The binder covers a surface of loops, strands and helices, with several aromatic side chains, on an Fe/B12 periplasmic-binding domain-containing protein from a marine sediment metagenome.

The target sequence, which may be one domain of that protein, is: MEKRIEAVLSETSSLVENNRPRVLYVVWYKPLWTAGSGTFIDELIQKAGGINIAGDIAGWPQINLETVIEKNPQVIIIGYSQDQPELIQAVRNESTLDQTDAFKNDQIHTIDTDIVSRTGPRIVNALEEMAKIIHPEMFGENVSD

The starting design is a 64-residue minibinder: DSPEFRQMREPMQKMLAQMSPKTREKVRQDPEFRAFFSGEADAGDYGAMLRLFNKLAAILAKDQ

A model of the two together, with the target as the first chain:
């Protein structure tokens, strides 16, 4: 029984849509691969109190930068692996995305894909980390602002 | 295998299909990818699945 999941949901399940930040999860960039509806990433975003901007597309779609700009994410979360450090820089250096709320407000975050690993209990760590990123006012402090 | 694992299989196969035949064969022979496709990888290890997805996407990008 995952009491830690329930603790997050107790805070996020009642959030109205206007209080759910728009989130883009980046699996890869150039081309941009993201997680759409029906994926475990989409489920994590929703449980963490956000709205997945790719939530209207099933599976693991490629989307173009024009779509990202139109959807205007408030938070960008880059799935980071130590094997692929260049991904973070490629996204941060994409000047086309400067128009998004996420870039304007410096809400470009990383999550280590290795914390979503090993066994089922590890996915709780990913949920808690996403909740802290998406709702820092509710789930903790950004100590390293 | 889990529904999430099956869901990721399709986009990975699409990436492989976009690679040159030489690059595709190298990926298929890579021990890490072979373990994944043989079913020996931990099905509940979402981090490993995402890492392989990223690696495959990077290989495809360099192939083009």
């Amino acid at each position: 029984m995952e009491k830690r999941i329930e603790a997050v949901l107790s805070e996020t399940s009642s959030l109205v849509e206007n209080n759910r930040p728009r989130v883009l999860y980046v699996v890869w960039y150039k081309p941009l691969w993201t997680a759409g509806s029906g994926t475990f990433i989409d489920e994590l975003i929703q449980k963490a109190g956000g709205i997945n901007i790719a939530g209207d597309i099933a599976g693991w779609p490629q989307i173009n930068l024009e779509t990202v700009i139109e959807k205007n994410p408030q938070v960008i979360i880059i799935g980071y692996s130590q094997d692929q450090p260049e991904l973070i820089q490629a996204v941060r250096n994409e000047s086309t995305l400067d128009q998004t709320d996420a870039f304007k407000n410096d809400q470009i975050h990383t999550i280590d894909t290795d914390i979503v690993s090993r066994t089922g209990p590890r996915i709780v760590n990913a949920l808690e980390e996403m909740a802290k990123i998406i709702h820092p006012e509710m789930f903790g402090e950004n100590v390293s602002d | 295998d889990s529904p999430e694992f099956r869901q990721m299989r399709e986009p990975m196969q699409k990436m492989l299909a976009q690679m040159s035949p030489k690059t595709r064969e190298k990926v298929r022979q890579d021990p890490e990818f072979r373990a994944f496709f043989s079913g020996e990888a931990d099905a509940g290890d979402y981090g490993a699945m995402l890492r392989l997805f990223n690696k495959l996407a990077a290989i495809l990008a360099k192939d083009q």

All structures and binding outcomes here are computed, not measured. Each trial makes one or more swaps in the parent sequence, meaning the best design so far, and is compared with it. Residues belong to the binder unless identified as the target's.

## Trial 1: positions 7 and 54

Swapping Gln7 to Glu and Asn54 to Gln gives a better predicted binder, which becomes the parent sequence. The starting design cannot be placed reliably on the target, but this variant can. Glu7, in helix 1, rests against target Thr39 and Trp60 and hydrogen-bonds to the latter. Gln54, in helix 4, hydrogen-bonds to target Ser81 and the backbone of target Val27 and Gly79, and also contacts target Trp28 and Gln84. Its extra methylene may bring the amide within reach of these partners, although neither swap is tested alone.

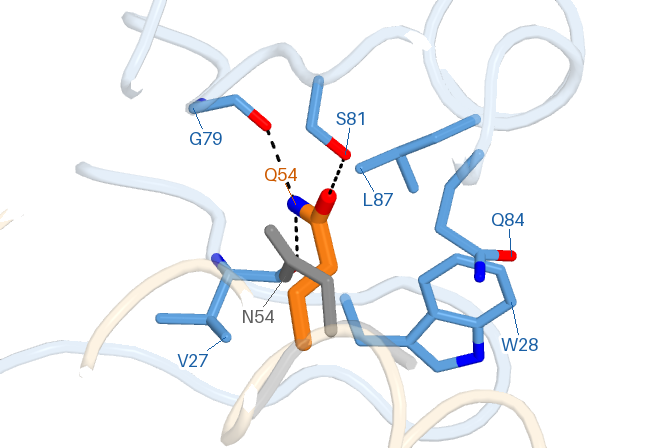
Asn54 to Gln, with the old side chain gray, the new one orange, and target residues including Val27, Trp28, Gly79 and Ser81 blue. In every panel, a dashed line is a polar contact in that particular model; a bond that most other predictions lack is treated as absent in the text.

## Trial 2: positions 50 and 54

With Leu50 to Lys and Gln54 to Met, both in helix 4, the design is a far poorer predicted binder, and the parent sequence stays. The variant has no dependable binding mode, so any explanation rests on the old contacts. Lysine would put a charge where Leu50 meets target Ile41, Trp60 and Thr113, and methionine cannot reproduce the amide hydrogen bonds of Gln54. Either could be costly.

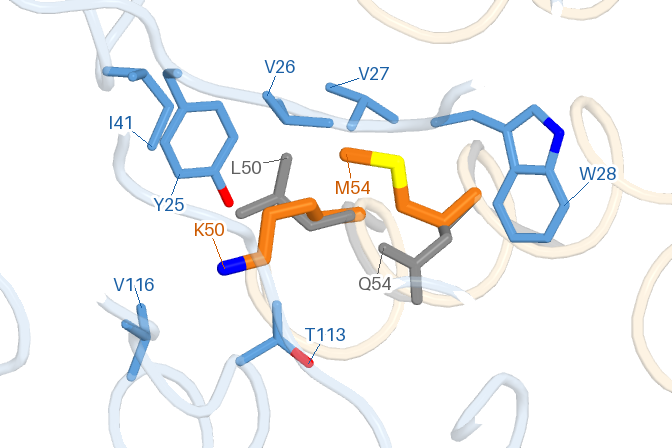
Leu50 to Lys and Gln54 to Met, overlaid on the earlier design's pose, near target Val27, Trp28, Ile41 and Thr113.

## Trial 3: positions 39 and 57

Gly39 to Glu and Ala57 to Ser yield a poorer predicted binder and are dropped. In the parent sequence, Gly39 lies in a loop without lasting target contact, while Ala57 in helix 4 touches target Trp28. The variant's placement is uncertain. A hydroxyl may suit the indole ring less well than a methyl group does, or the loop may need glycine's flexibility.

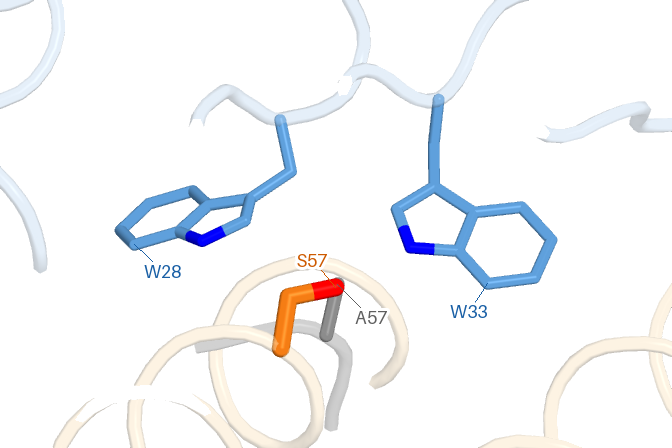
Ala57 to Ser beside target Trp28 and Trp33.

## Trial 4: positions 25, 36 and 61

Glu25 to Arg, Phe36 to Leu and Ala61 to Gln together make a better predicted binder, and all are carried forward. Positions 25 and 36, in helices 2 and 3, do not consistently touch the target before or after. In helix 4, Ala61 leans on target Trp28, whereas Gln61 hydrogen-bonds to it and reaches target Lys30. Lys55 gains a salt bridge to target Asp83, while Gln54 loses its packing against target Trp28 and Gln84. The new polar contacts plausibly help, but effects within the binder's fold cannot be excluded.

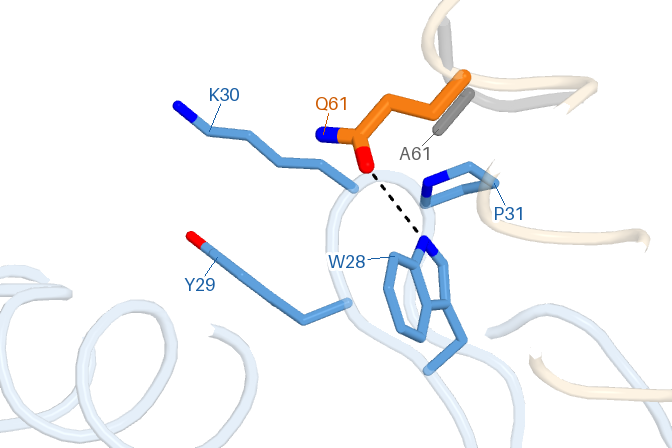
Ala61 to Gln beside target Trp28, Tyr29, Lys30 and Pro31.

## Trial 5: position 11

The variant carrying Pro11 to Ile is a better predicted binder and takes over as the parent sequence. Proline contacts target Trp60, while isoleucine spans both target Trp33 and Trp60. Nearby in helix 1, Glu4 replaces Glu7 in contacting target Thr39 and hydrogen-bonding to the backbone of target Phe40. Glu7 also loses its hydrogen bond to target Trp60, and the Glu4 backbone gains one. A larger hydrophobic side chain and the removal of a helix-distorting proline may together seat the helix better.

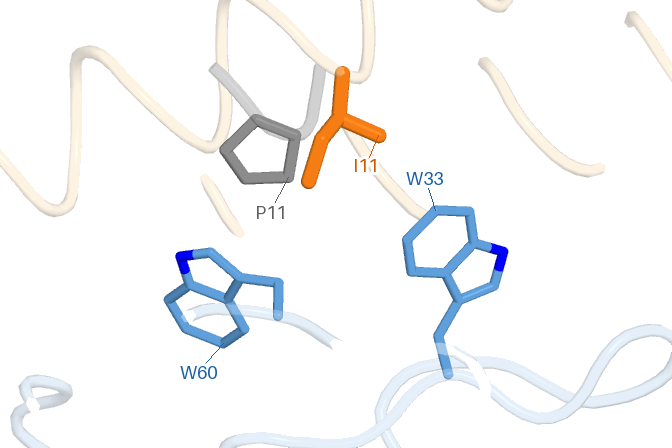
Pro11 to Ile with target Trp33 and Trp60.

## Trial 6: position 57

Changing Ala57 to Leu produces a poorer predicted binder, so alanine remains. Leucine keeps the contact with target Trp28 and adds target Trp33, and Gln61 gains contacts with target Trp28 and Lys30. However, the hydrogen bond from the Glu4 backbone to target Trp60 disappears, as does a salt bridge between Arg51 and target Asp83. Accommodating the branched side chain may shift the binder at the expense of more distant interactions.

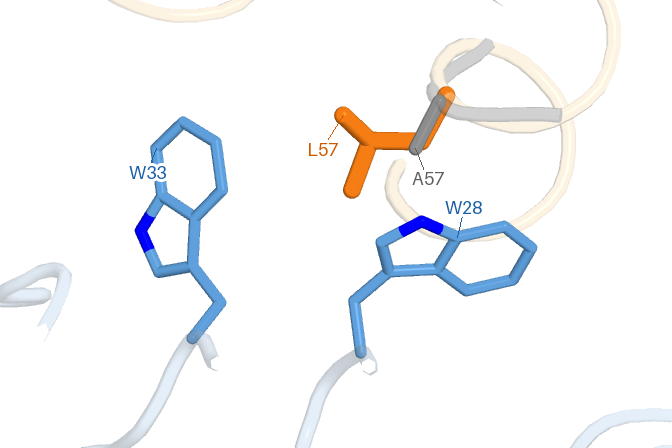
Ala57 to Leu with target Trp28 and Trp33.

## Trial 7: positions 54 and 57

Gln54 to Glu, paired with Ala57 to Val, gives a much poorer predicted binder and is discarded. No reliable complex emerges. Charged glutamate has glutamine's shape but cannot donate hydrogen bonds, which may matter beside the backbone of target Val27 and Gly79. Valine, replacing the alanine against target Trp28, is β-branched and less suited to a helix. The two effects are not separated.

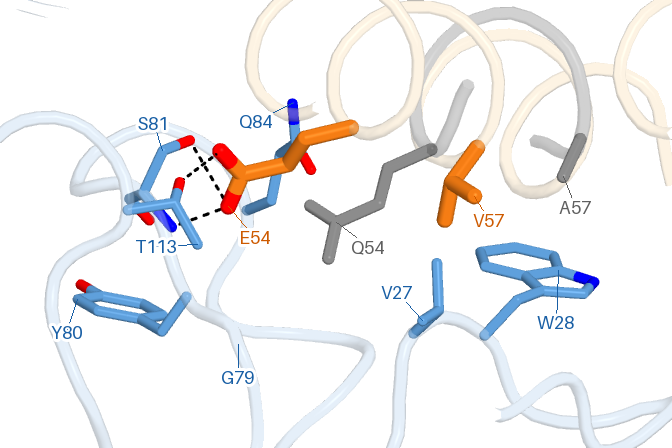
Gln54 to Glu and Ala57 to Val near target Val27, Trp28, Gly79 and Ser81.

## Trial 8: positions 8 and 61

After Met8 to Phe and Gln61 to Val, the design is a far poorer predicted binder, and neither swap is kept. Position 8 in helix 1 contacts target Trp60 with either side chain. Gln61 only grazes target Trp28 and Lys30, and valine grazes just the lysine. The Glu4 backbone loses its hydrogen bond to target Trp60, perhaps because a rigid ring fits there less readily than methionine. These modest changes do not fully explain so large a decline.

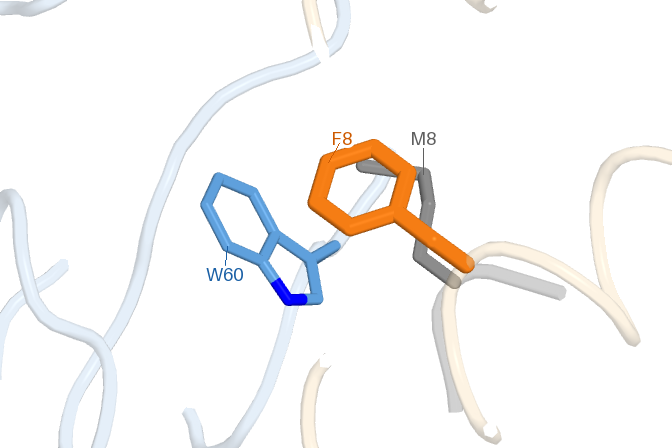
Met8 to Phe beside target Trp60.

## Trial 9: positions 4, 57 and 61

Combining Glu4 to Ala, Ala57 to Glu and Gln61 to Tyr makes a far poorer predicted binder, leaving the parent sequence in place. The variant cannot be positioned with confidence. Alanine removes the carboxylate that can accept a hydrogen bond from the backbone of target Phe40. Glu57 would bring charge against target Trp28, and Tyr61 adds bulk where contact is light. Any of these could contribute.

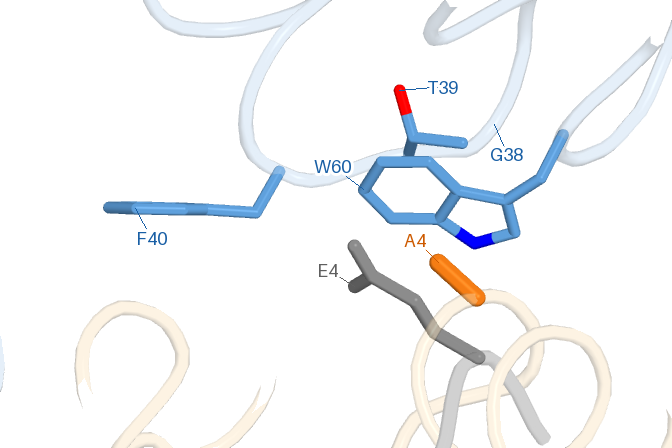
Glu4 to Ala with target Gly38, Thr39, Phe40 and Trp60.

## Trial 10: position 53

Phe53 to Leu, in helix 4, results in a poorer predicted binder and is not retained. Phenylalanine lies against target Val27 and Trp33, whereas leucine meets target Val27 and Trp60. Leu50 loses target Thr113, and the Glu4 backbone loses its hydrogen bond to target Trp60. New contacts from Gln54 and Gln61 apparently do not compensate, suggesting that the aromatic ring fills this space better.

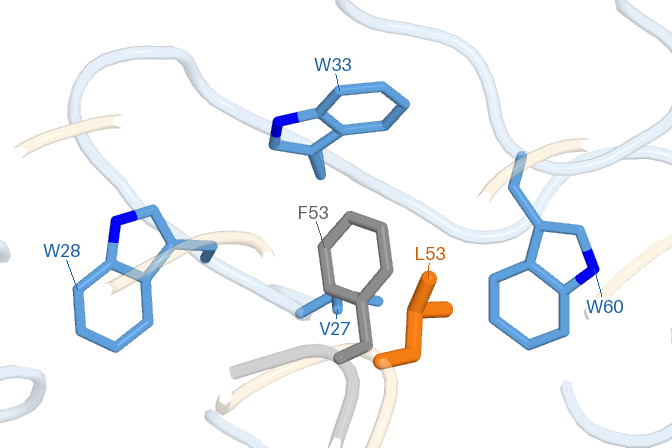
Phe53 to Leu among target Val27, Trp28, Trp33 and Trp60.

## Trial 11: positions 50 and 54

The design with Leu50 to Phe and Gln54 to Asn is a much poorer predicted binder and is set aside. Its position on the target is unresolved. Phenylalanine may crowd the space that leucine occupies by target Trp60 and Thr113. Asparagine keeps the amide but may fall short of the backbone of target Val27 and Gly79. The starting design also has Asn54 and an uncertain placement, which fits this reading without proving it.

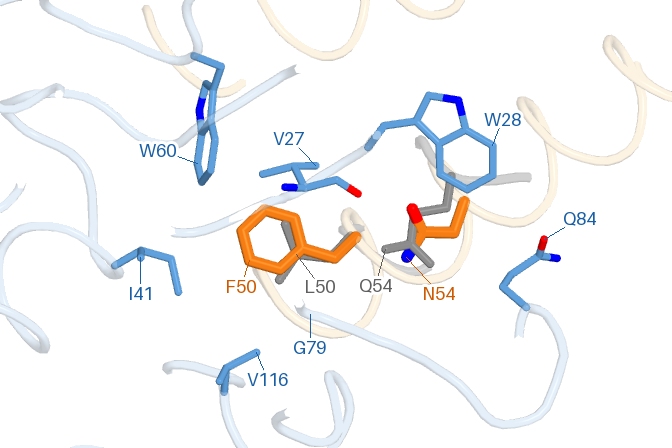
Gln54 to Asn and Leu50 to Phe near target Val27, Ile41, Trp60 and Gly79.

## Trial 12: position 4

Swapping Glu4 to Asp gives a better predicted binder and a new parent sequence. Aspartate makes the same contacts as glutamate, touching target Thr39 and Trp60, hydrogen-bonding to the backbone of target Phe40, and bonding through its own backbone to target Trp60. Elsewhere, Phe53 and Gln61 settle against target Trp28 and Gln61 hydrogen-bonds to the backbone of target Lys30, while Tyr46 loses target Ile41. The shorter acid may hold the same anchor while letting helix 4 sit more favorably.

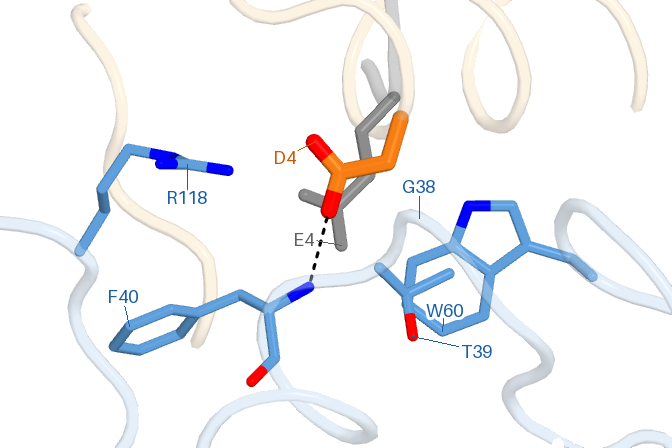
Glu4 to Asp with target Thr39, Phe40, Trp60 and Arg118.

## Trial 13: position 45

With Asp45 to Ser, the design is about as good a predicted binder as the parent sequence, which is retained. Asp45 sits in a loop and only brushes target Val116, and serine makes no persistent contact. Tyr46 regains target Ile41, while Gln61 loses its packing against target Trp28 and its hydrogen bond to target Lys30. The acid at position 45 appears dispensable.

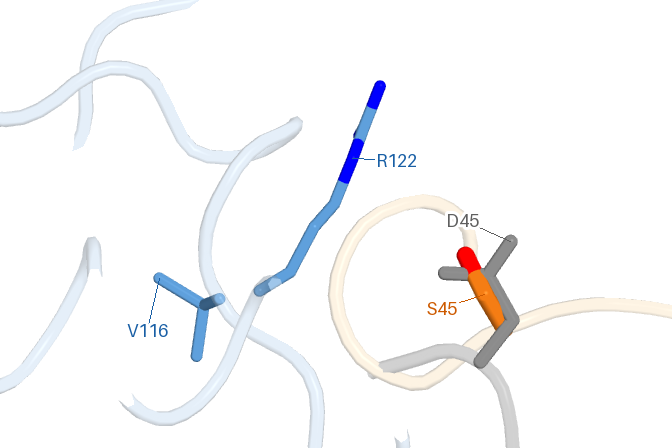
Asp45 to Ser near target Val116 and Arg122.

## Trial 14: positions 45 and 57

Asp45 to Asn and Ala57 to Met produce a better predicted binder, and both enter the parent sequence. Asn45 does not steadily engage the target, and Met57, like alanine, rests on target Trp28. Tyr46 gains a hydrogen bond to the backbone of target Phe40 and a contact with target Ile41. Phe53 and Ala58 lose target Trp28, and Glu7 loses target Gly59. Flexible, unbranched methionine may adapt to the indole more easily than leucine does, but Asn45 could also help by repositioning its neighbor Tyr46.

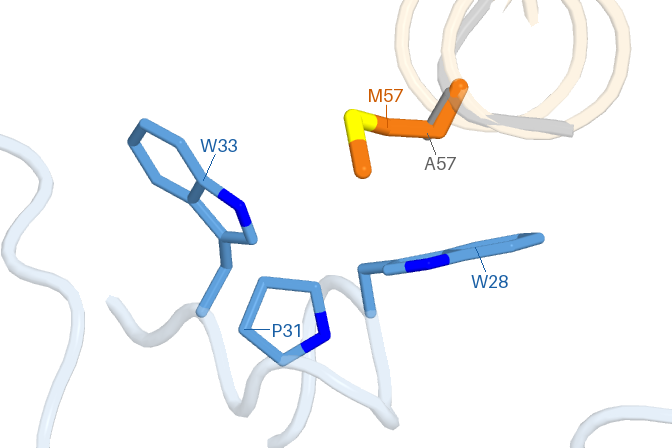
Ala57 to Met with target Trp28, Pro31 and Trp33.

## Trial 15: positions 46 and 61

Tyr46 to Asp and Gln61 to Asn, at opposite ends of helix 4, make a far poorer predicted binder and are dropped. Tyr46 contacts target Phe40, Ile41, Trp60 and Val116 and hydrogen-bonds to the target backbone, whereas aspartate touches only target Thr119. The shorter Asn61 merely skims target Trp28 and Lys30, without glutamine's hydrogen bond. Leu50 also loses target Thr113. Weakening both ends of the helix probably outweighs new contacts from Ser2, Phe5 and Glu7.

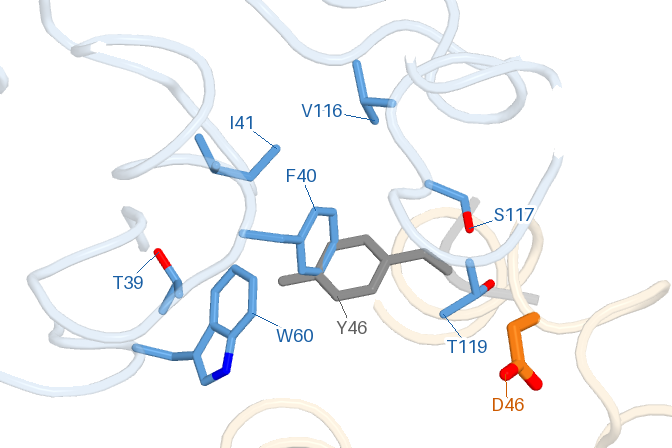
Tyr46 to Asp among target Phe40, Ile41, Trp60, Val116 and Thr119.

## Trial 16: positions 8 and 51

The variant with Met8 to Phe and Arg51 to Lys is a much poorer predicted binder, so the parent sequence stands. Lys51, in helix 4, keeps arginine's contact with target Ser81, adds target Thr113 and forms a salt bridge with target Asp114. Phe8 still meets target Trp60, but that residue loses its contact with Met49 and its hydrogen bond to the Asp4 backbone. Tyr46 also loses its hydrogen bond to target Phe40. The parallel with trial 8 suggests that Phe8 disturbs this region, though neither trial isolates it.

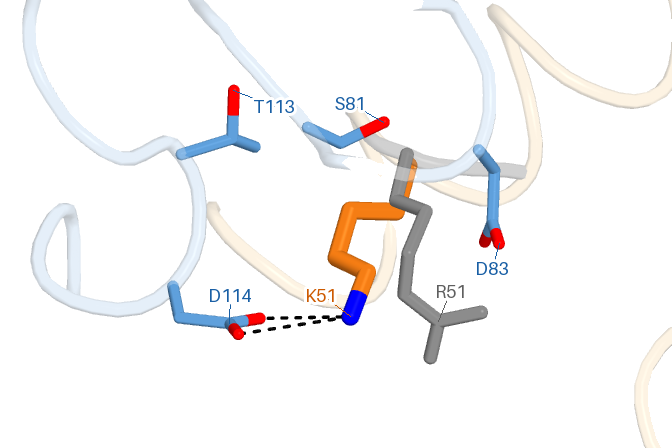
Arg51 to Lys with target Ser81, Asp83, Thr113 and Asp114.

## Trial 17: positions 43 and 51

Ala43 to Gly with Arg51 to Gln yields a poorer predicted binder, and neither is carried forward. Loop position 43 has no stable target contact in either form. Arg51 lies against target Ser81, while glutamine only grazes target Ser81, Thr113 and Asp114, and Leu50 loses target Thr113. Looser packing, loss of positive charge near target acids, or a more flexible loop could each be responsible.

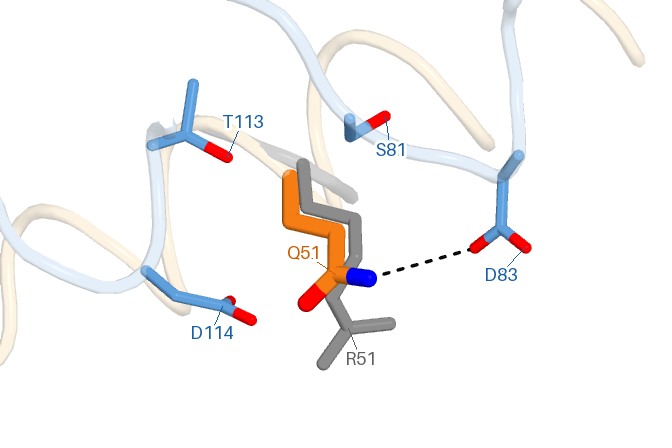
Arg51 to Gln with target Ser81, Asp83, Thr113 and Asp114.

## Trial 18: positions 46 and 47

Changing Tyr46 to Phe and Gly47 to Pro gives a poorer predicted binder, and the parent sequence is kept. Phe46 gives up tyrosine's hydrophobic contacts and its hydrogen bond to target Phe40, making only slight contact with target Ser117. Gly47 lightly touches target Thr113 and Val116, whereas the Pro47 backbone hydrogen-bonds to target Ser117. Leu50 now meets target Phe40 and Ile41. The start of helix 4 appears to rearrange, whether from the missing hydroxyl, the proline or both.

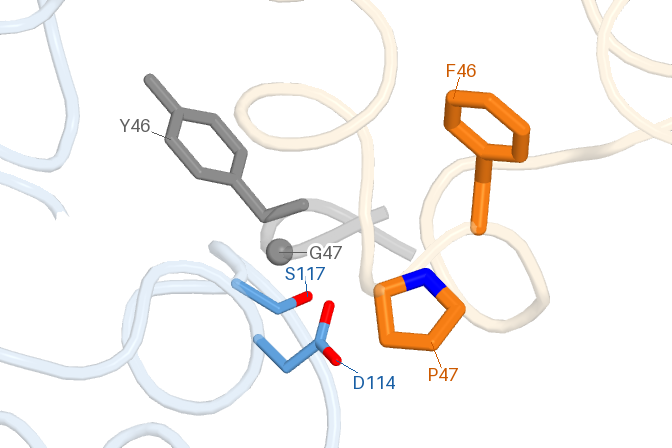
Tyr46 to Phe and Gly47 to Pro, with the old binder overlaid on the new pose, near target Asp114 and Ser117.

## The final design and the target's preferences

The best design overall comes from trial 14. It is a far better predicted binder than the starting design and has a confidently modelled interface. It carries Glu4 to Asp, Gln7 to Glu, Pro11 to Ile, Glu25 to Arg, Phe36 to Leu, Asp45 to Asn, Asn54 to Gln, Ala57 to Met and Ala61 to Gln.

Its sequence is: DSPDFREMREIMQKMLAQMSPKTRRKVRQDPEFRALFSGEADAGNYGAMLRLFQKLMAILQKDQ

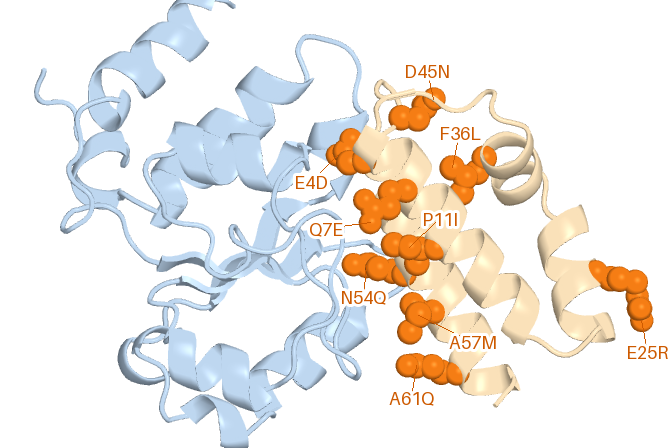
The whole final complex, with the target pale blue, the binder pale orange, and side chains that differ from the start shown as orange spheres.

The predictions favor a binder that covers target Trp28, Trp33 and Trp60 with helices 1 and 4 and anchors itself by hydrogen bonds to the neighboring target backbone. Single swaps give the clearest preferences: a short acid at position 4 beside target Phe40, isoleucine over proline at 11, and phenylalanine over leucine at 53. Combined swaps and modelled contacts support Met8 and Leu50 against target Trp60, and Tyr46 for both packing and hydrogen bonding. They also support Arg51 near target Ser81, the long amides of Gln54 and Gln61, and an unbranched nonpolar residue, methionine or alanine, at 57.

The predictions disfavor leucine at 57 and, with less certain attribution, phenylalanine at 8 or 50, charge at 46, 50, 54 or 57, and shortened amides at 54 or 61. They tend to favor preserving the arrangement around target Trp60, including its hydrogen bond to the backbone of binder position 4, over adding a local contact that disturbs it.